The target is a bacterial protein annotated as containing the DNA-binding domain of a methylated-DNA-[protein]-cysteine S-methyltransferase. The site considered here joins a helical face, bearing acidic, polar and aliphatic side chains, to a loop in which aspartates lie among leucines.

Target sequence: MAKHSDELAQQILTVVDLIPRGQVASYGQVARLAGLPQHARLVGYVLKQLDAGADLPWHRVINSQGKIGLGKLDDDGANVQQQKLLAEGVAVIAGKIDLKKYQWKG

The binder is a nanobody (VHH) of 118 residues, with the starting sequence: EVKLVESGGGLVQPGGSLRLSCAASGFGFLFPRMGWYRQTPGKQRDLVADIRLAGRTNYGDSVKGRFTISRDNTKNTVYLQMNSLKPEDTAVYYCAARDIRRSPSDYWGQGTQVTVSS

Predicted structure:
Amino acid sequence: MAKHSDELAQQILTVVDLIPRGQVASYGQVARLAGLPQHARLVGYVLKQLDAGADLPWHRVINSQGKIGLGKLDDDGANVQQQKLLAEGVAVIAGKIDLKKYQWKG
Amino acid sequence: EVKLVESGGGLVQPGGSLRLSCAASGFGFLFPRMGWYRQTPGKQRDLVADIRLAGRTNYGDSVKGRFTISRDNTKNTVYLQMNSLKPEDTAVYYCAARDIRRSPSDYWGQGTQVTVSS
């Protein structure tokens, strides 16, 4: 039982690990590439379980409207997803990202 | 609890080869980064190689071109193929794995001795 859920999380996180620096992917895009079409909510669930310090580019995953939605905060209360995206040169304006400019083609 | 089980160390002549393996076991853990570090007496552990979940690798300068890291995600196992071994490679080699939900270097193996001598 736990081994099966680990396999699904591994499929999802392997796709997430492929998202290039400076690019973003939607939850649905990650789900499709992981072989789990229709499971965009599972992608969100898996990513929400990660610590903000996880050594994986979880911050590069956003919703289909270009909005950041992973609410991990640093010790000062700042949004870690936004900070990591800005550090990669991805413009985040009012929590939104221009998908035409930044969306990964995978 | 995560347990890292290392194997493949030993004594080898200069120019020889060894293959190290490290199998990770544990309920509910995923490892975005697995790797190998080595340590000689009196020194800190140095990175030898690590490999990410999707396969991207990183090597210490002194082993580039001679060592190859790989992983099998279905077995949570990482391998280090060590070719063209030199006496300078003599060290205790440690497997390391970072749990997806914790800070880096949370889990270490017991270490396996690699000795390269004529």

Residues are numbered sequentially along each chain, without an antibody numbering scheme. All structures and outcomes below are computed predictions, and none has been measured in the laboratory.

At the start, all three complementarity-determining regions (CDRs) meet the site. The binder's Leu30, Leu53 and Ala54 lie along the helical face, Arg33, Arg52 and Arg98 pair with target aspartates, and Ile100 sits among target leucines. Each round applies one or two swaps to the parent sequence, meaning the best design so far, and is judged against it.

## Round 1: Ile100Tyr and Arg101Asp

According to the model, combining Ile100Tyr and Arg101Asp in CDR3 likely diminishes binding greatly. Ile100 rests against target Leu13, Leu50 and Leu56, while Arg101 has no lasting partner. The variant cannot be placed reliably. Tyrosine may crowd the leucines, or aspartate may be repelled by the acidic site, and neither swap is kept.

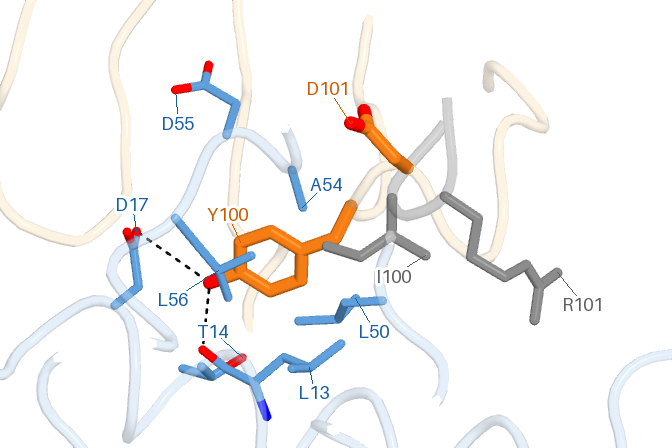
Ile100Tyr and Arg101Asp with target Leu13, Leu50, Asp55 and Leu56; in close-ups, old side chains are gray, new ones orange and target residues blue. Each close-up shows one of several predicted models, with close polar atoms joined by dashes; only those that persist from model to model count as bonds in the text.

## Round 2: Arg33Gln

Arg33Gln, in CDR1, is predicted to be a setback. The arginine forms a salt bridge with target Asp55, and with glutamine no dependable binding geometry emerges. Glutamine can donate hydrogen bonds but is shorter and neutral, which suggests that charge or reach matters here.

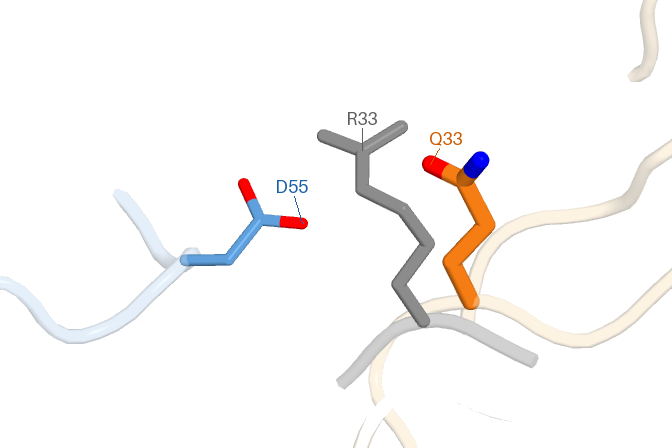
Arg33Gln shown with target Asp55.

## Round 3: Leu30Ser and Ile100Tyr

Carrying Leu30Ser and Ile100Tyr, the binder is expected to be severely impaired relative to the parent sequence. Serine removes the CDR1 side chain that leans on target Gln10, and tyrosine again replaces the isoleucine among the target leucines. The complex is uncertain. Tyrosine is common to this loss and the first, so it is suspect, although it is never tried alone.

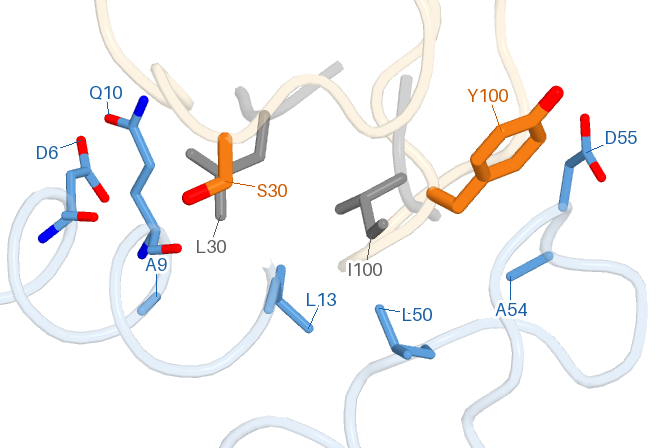
Leu30Ser and Ile100Tyr with target Gln10, Leu13 and Leu50.

## Round 4: Ile100Val and Arg102Lys

The computed outcome for Ile100Val with Arg102Lys is a gain over the parent sequence, and both are carried forward. Val100 trades isoleucine's leucine contacts for packing on target Ala54 and a main-chain hydrogen bond with target Asp51. Lys102 grazes that aspartate, whereas Arg102 has no stable contact.

Elsewhere, the binder's Arg101 gains a salt bridge to target Asp6 and Leu30 reaches target Leu13, while Pro32 leaves target Asp55. The smaller valine may let CDR3 settle differently, but the credit belongs to the pair.

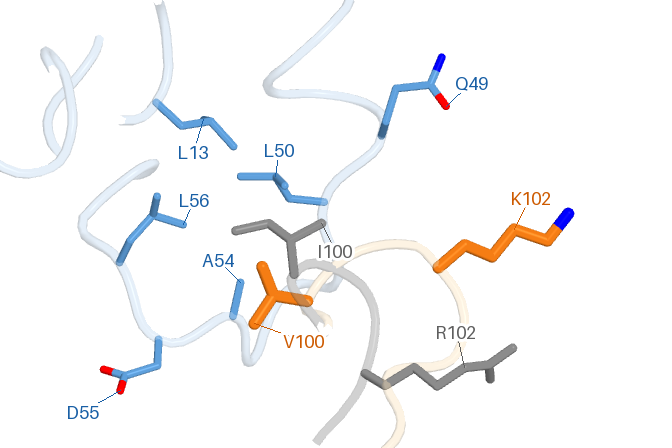
Ile100Val and Arg102Lys with target Leu13, Leu50, Ala54 and Leu56.

## Round 5: Arg33Tyr

The Arg33Tyr variant is predicted to associate less readily than the parent sequence. Tyrosine gives up the salt bridge to target Asp55 and finds no consistent partner, and the binder's Leu53 loses touch with target Gln10. As with glutamine, a neutral side chain seems a poor substitute beside this carboxylate.

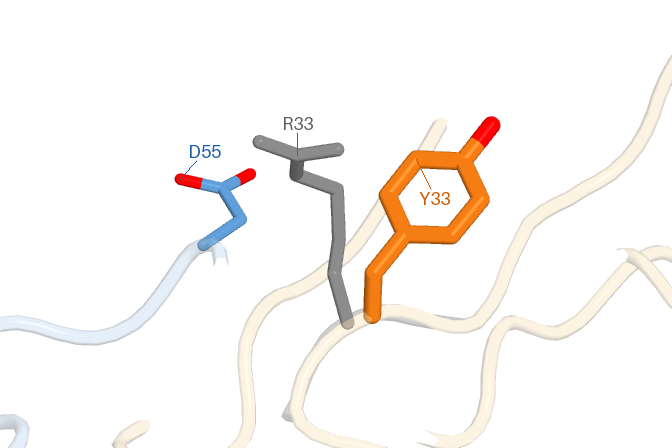
Arg33Tyr shown with target Asp55.

## Round 6: Arg33Lys and Arg52Asn

The model indicates that Arg33Lys with Arg52Asn likely weakens binding sharply. In the parent, Arg33 pairs with target Asp55, while Arg52 in CDR2 bridges target Asp17 and Asp55 and hydrogen-bonds to the latter's backbone. The variant has no convincing bound arrangement. Since lysine keeps its charge, the short, neutral asparagine is the likelier cause, though the effects are not separated.

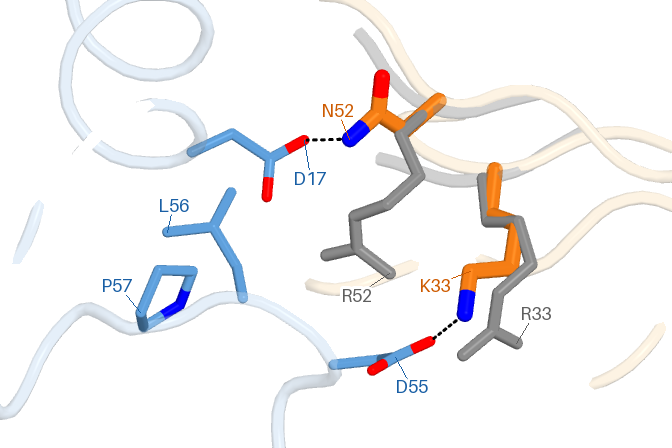
Arg33Lys and Arg52Asn with target Asp17, Asp55, Leu56 and Pro57.

## Round 7: Ala54Gly

Ala54Gly, in the binder's CDR2, is likely a large setback in modelled binding. Alanine fits against target Asp17 and Leu18, and its backbone hydrogen-bonds to that aspartate. With glycine, the binder's position is unresolved. Removing the methyl group plausibly costs packing and also loosens the loop.

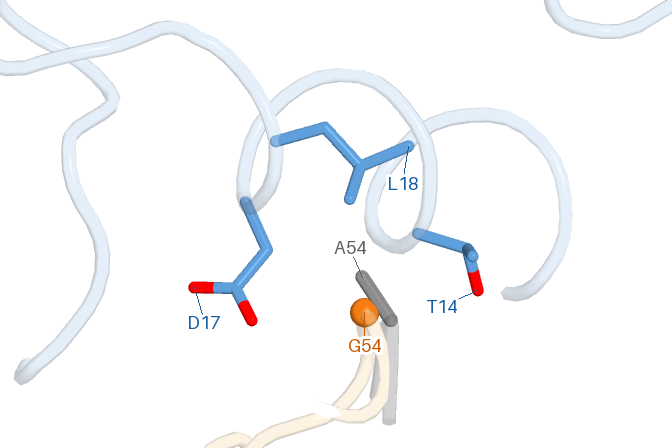
The binder's Ala54Gly with target Thr14, Asp17 and Leu18.

## Round 8: Leu30Ile

With Leu30Ile, the binder is improved in predicted binding, and this variant becomes the parent sequence. Both isomers touch target Ala9, Gln10 and Leu13. The binder's Pro32 regains target Asp55, while Val100 loses its hold on target Asp51 and Ala54. Branching nearer the backbone may suit CDR1 against the helix, but the contacts do not clearly explain the gain.

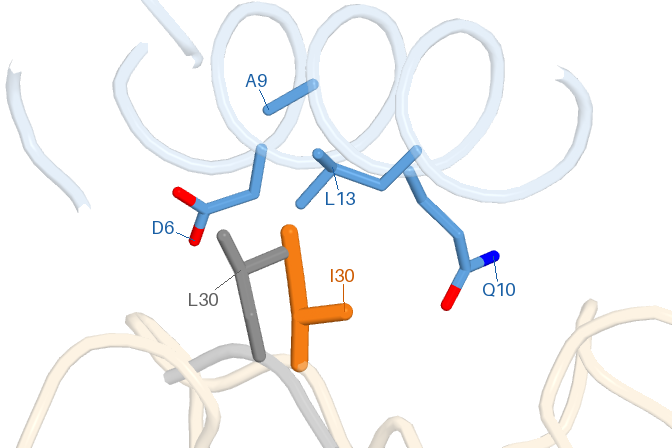
Leu30Ile with target Asp6, Ala9, Gln10 and Leu13.

## Round 9: Arg52Asn and Val100Phe

Against the parent sequence, the predicted result of Arg52Asn with Val100Phe is a heavy loss. Asparagine cannot reproduce the arginine's salt bridges to target Asp17 and Asp55, and phenylalanine adds a bulky ring where valine meets target Leu50 and Leu56. No trustworthy complex is obtained, and either swap could be responsible.

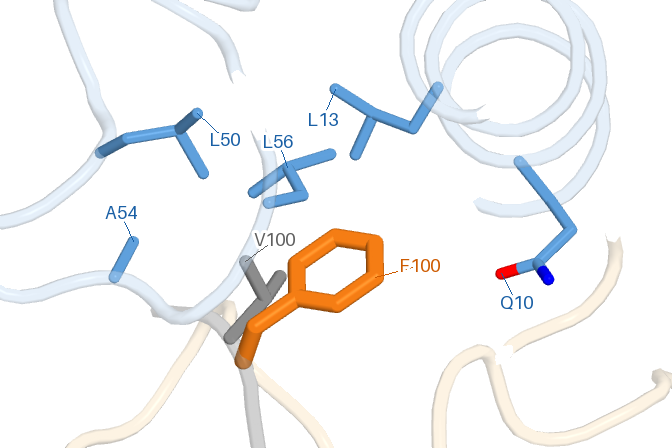
Val100Phe with target Leu13, Leu50 and Leu56.

## Round 10: Ala54Gly

Made in the parent sequence that now carries Ile30, Ala54Gly gives a variant expected to associate far less readily. Glycine only brushes target Thr14 and Leu18, lacking alanine's close packing and its backbone hydrogen bond to target Asp17. Added contact between the binder's Arg98 and target Asp55 apparently does not compensate.

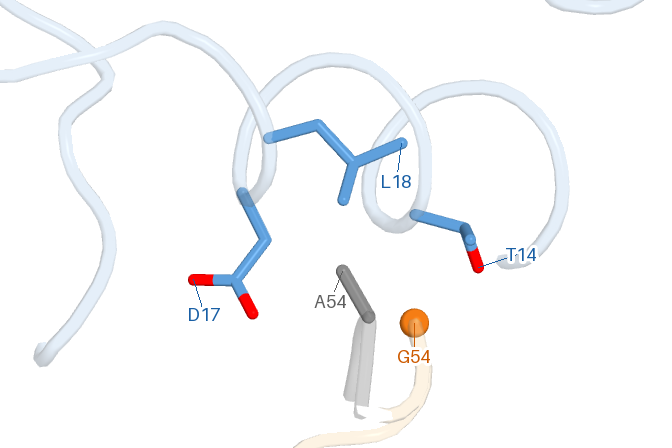
The binder's Ala54Gly beside target Thr14, Asp17 and Leu18.

## Round 11: Leu53Tyr

From what the model says, Leu53Tyr likely diminishes binding by a wide margin. This CDR2 leucine lies across target Gln10, Leu13 and Thr14, with its backbone bonded to target Asp17. The variant has no well-defined placement, perhaps because a rigid ring with a polar tip fits the helical surface poorly.

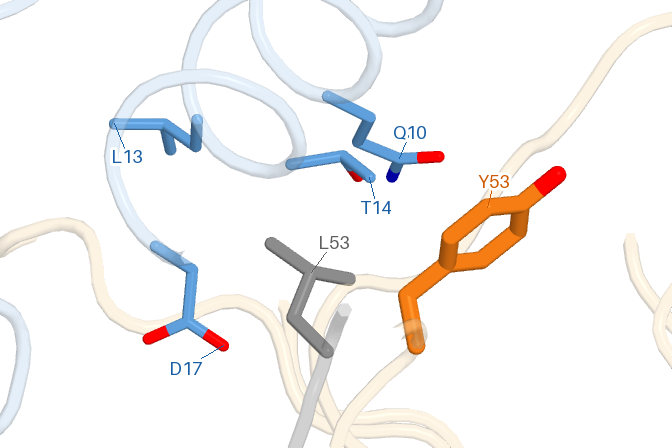
Leu53Tyr with target Gln10, Leu13, Thr14 and Asp17.

## Round 12: Phe27Asp

Phe27Asp is predicted to be a wash, so the parent sequence stands. The CDR1 phenylalanine only skims target Lys3 and Asp6, and aspartate makes no persistent contact. Tolerance of so different a side chain suggests that this peripheral position contributes little.

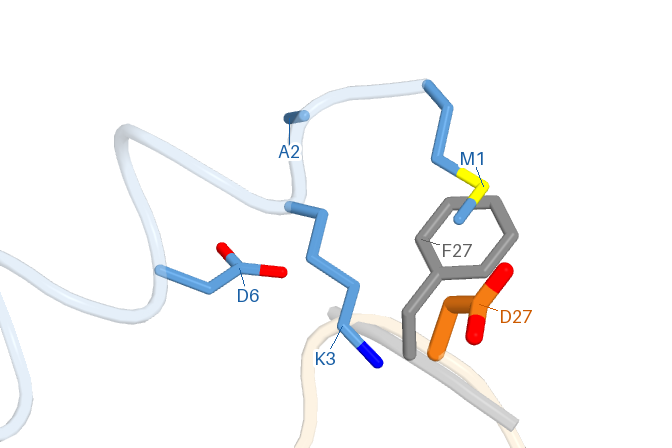
Phe27Asp with target Met1, Ala2, Lys3 and Asp6.

## Round 13: Arg52Tyr

Carrying Arg52Tyr, the binder is impaired in computed binding relative to the parent sequence. The salt bridges to target Asp17 and Asp55 give way to glancing contact. Other binder residues gain interactions, Leu53 with target Asp17, framework Asn73 with target Gln10 and Val100 with target Asp51, but these seem unable to replace a positive charge between the carboxylates.

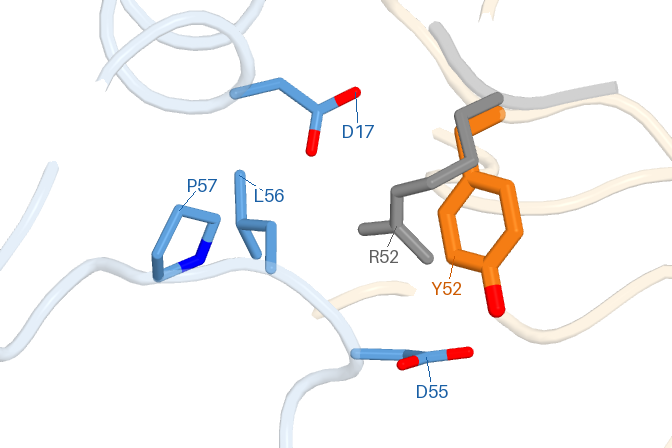
Arg52Tyr with target Asp17, Asp55, Leu56 and Pro57.

## Round 14: Phe29Trp

The modelled outcome for Phe29Trp is about level with the parent sequence, and the swap is not kept. Where phenylalanine scarcely reaches target Asp6, tryptophan hydrogen-bonds to it and lies against target Ala9 and Gln49. Its CDR1 neighbor Gly28 loses a backbone hydrogen bond to the same aspartate, so the changes may cancel.

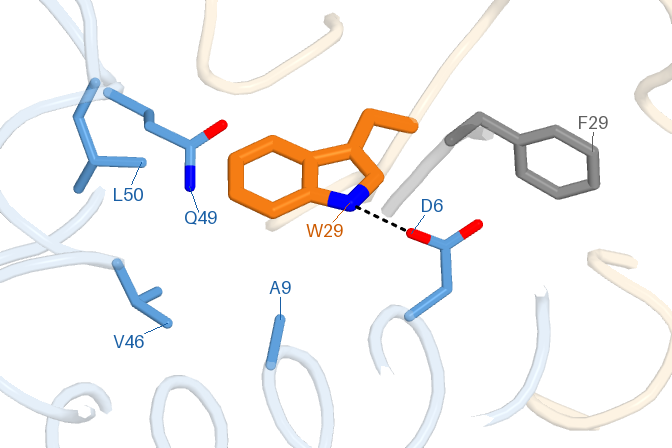
Phe29Trp with target Asp6, Ala9 and Gln49.

## Round 15: Ala54Gly and Arg101Met

The variant with Ala54Gly and Arg101Met is predicted to associate much less readily than the parent sequence. Glycine keeps the backbone hydrogen bond to target Asp17 but loses the packing on target Asp17 and Leu18. Met101 exchanges a faint contact with target Asp6 for packing on target Gln49, while Phe27 and Val100 gain target Lys3 and Ala54, respectively. Given its effect alone, glycine could account for the loss, leaving methionine's role unknown.

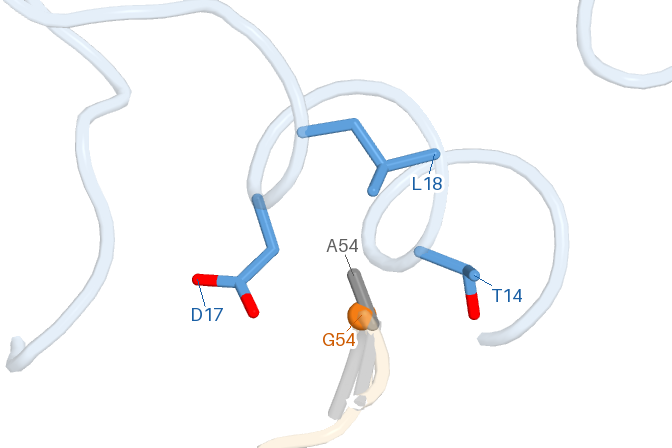
The binder's Ala54Gly shown with target Thr14, Asp17 and Leu18.

## Round 16: Leu53Lys

By the model's account, Leu53Lys likely reduces binding severely. Leucine covers target Gln10, Leu13 and Thr14, whereas the lysine variant cannot be positioned with confidence. Although the site is acidic overall, this patch is uncharged, and burying an ammonium group on it would probably be costly.

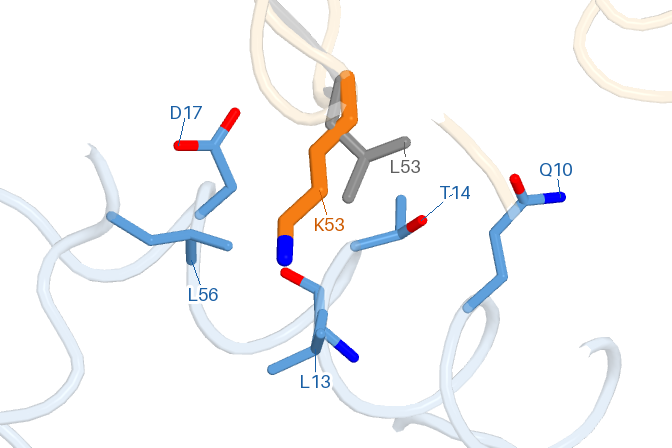
Leu53Lys, laid onto the parent's pose, with target Gln10, Leu13, Thr14 and Asp17.

## Round 17: Pro32Ser and Ala54Ser

Pro32Ser with Ala54Ser is likely an improvement in predicted binding, and both enter the parent sequence. Ser54 preserves alanine's packing on target Asp17 and Leu18 and hydrogen-bonds to the aspartate, a natural partner for a hydroxyl. Ser32 gives up proline's contacts with target Asp55 and Leu56.

The binder also shifts on the site. Its Phe31 gains target Asp6 and Ala9, Ile30 moves from target Ala9 and Leu13 to Asp6, and Gly28 loses its backbone bond to that residue. Removing proline may free CDR1 to rearrange, but neither serine is tested alone.

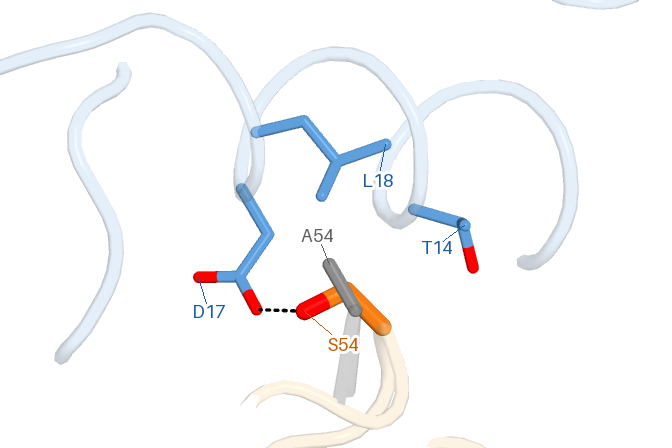
The binder's Ala54Ser with target Thr14, Asp17 and Leu18.

## Round 18: Phe31Tyr

With Phe31Tyr, the binder is expected to be greatly impaired relative to the parent sequence. Both rings lie on target Asp6, Ala9, Gln10 and Leu13, and tyrosine adds hydrogen bonds to the aspartate's side chain and backbone. CDR2 gains contacts with target Thr14, Asp17 and Leu18, while Ile30 loses target Asp6. These contacts do not explain the loss; one possibility is the cost of stripping water from the hydroxyl.

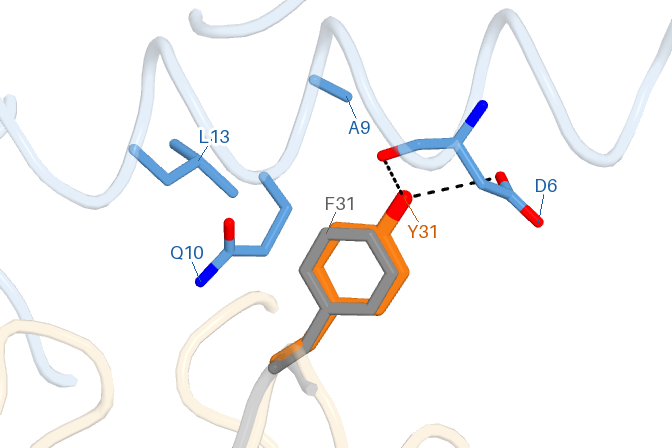
Phe31Tyr with target Asp6, Ala9, Gln10 and Leu13.

## Round 19: Phe31Ser and Pro104Asn

The computed outcome for Phe31Ser with Pro104Asn is a large loss against the parent sequence. Serine reduces the ring's broad contact with the helix to a light touch on target Gln10, and Ile30 again leaves target Asp6. In CDR3, Pro104 is only marginally in contact with target Gly53, and asparagine has no regular partner. The missing ring is the more plausible cause, although losing proline could also alter CDR3.

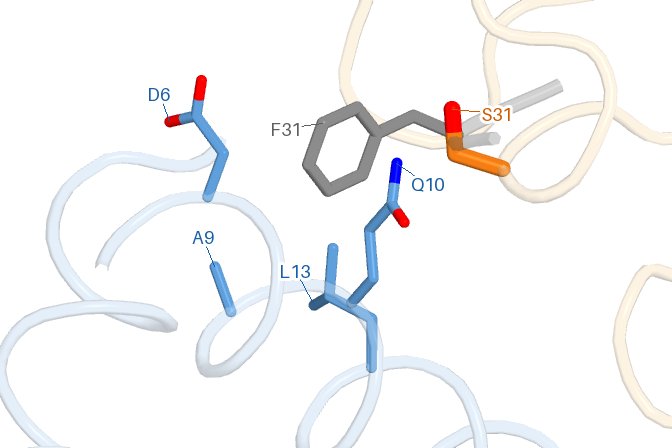
Phe31Ser with target Asp6, Ala9, Gln10 and Leu13.

## The resulting design and the needs of the site

The best design in the series is that of round 17, which is predicted to bind far better than the start and has a confidently modelled interface. It carries Leu30Ile, Pro32Ser, Ala54Ser, Ile100Val and Arg102Lys.

Final sequence: EVKLVESGGGLVQPGGSLRLSCAASGFGFIFSRMGWYRQTPGKQRDLVADIRLSGRTNYGDSVKGRFTISRDNTKNTVYLQMNSLKPEDTAVYYCAARDVRKSPSDYWGQGTQVTVSS

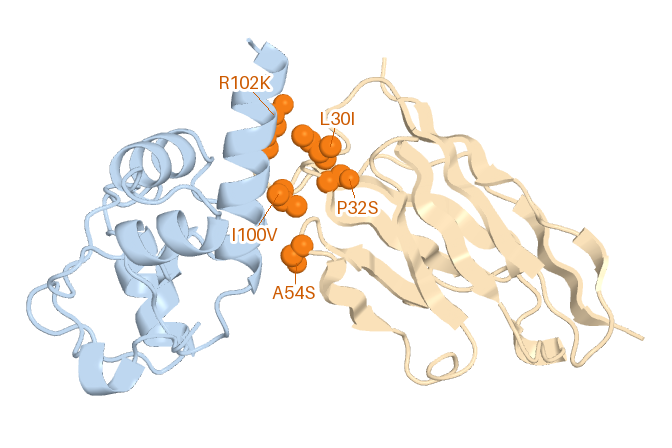
The whole final complex, with the target pale blue, the binder pale orange and side chains that differ from the start as orange spheres.

The predictions favor positive charge aimed at particular target aspartates. The binder's Arg33, Arg52 and Arg98 converge on target Asp55, and Arg52 also reaches target Asp17. Neutral replacements at binder positions 33 and 52 lower predicted binding, while the case for Arg98 rests on its contacts alone.

Along the helix, the preference is for nonpolar side chains of a particular shape: isoleucine at binder position 30, phenylalanine at 31 and leucine at 53, which together cover target Asp6, Ala9, Gln10, Leu13 and Asp17. Binder position 54 is best served by a small side chain, serine or alanine, against target Asp17 and Leu18. In CDR3, the favored design has a compact valine at 100 against target Asp55 and Leu56, Arg101 lying on target Leu13 and Leu50, and backbone hydrogen bonds to the target loop. Binder positions 27 and 29 appear more permissive.

The predictions argue against glycine at binder position 54, tyrosine or lysine at 53, and tyrosine at 31. On the weaker evidence of paired swaps, serine at 31 and aromatic rings at 100 are also best avoided. Extra hydrogen bonds do not by themselves ensure better modelled binding, which is strongest here when arginines face the aspartates and closely fitting nonpolar side chains face the helix.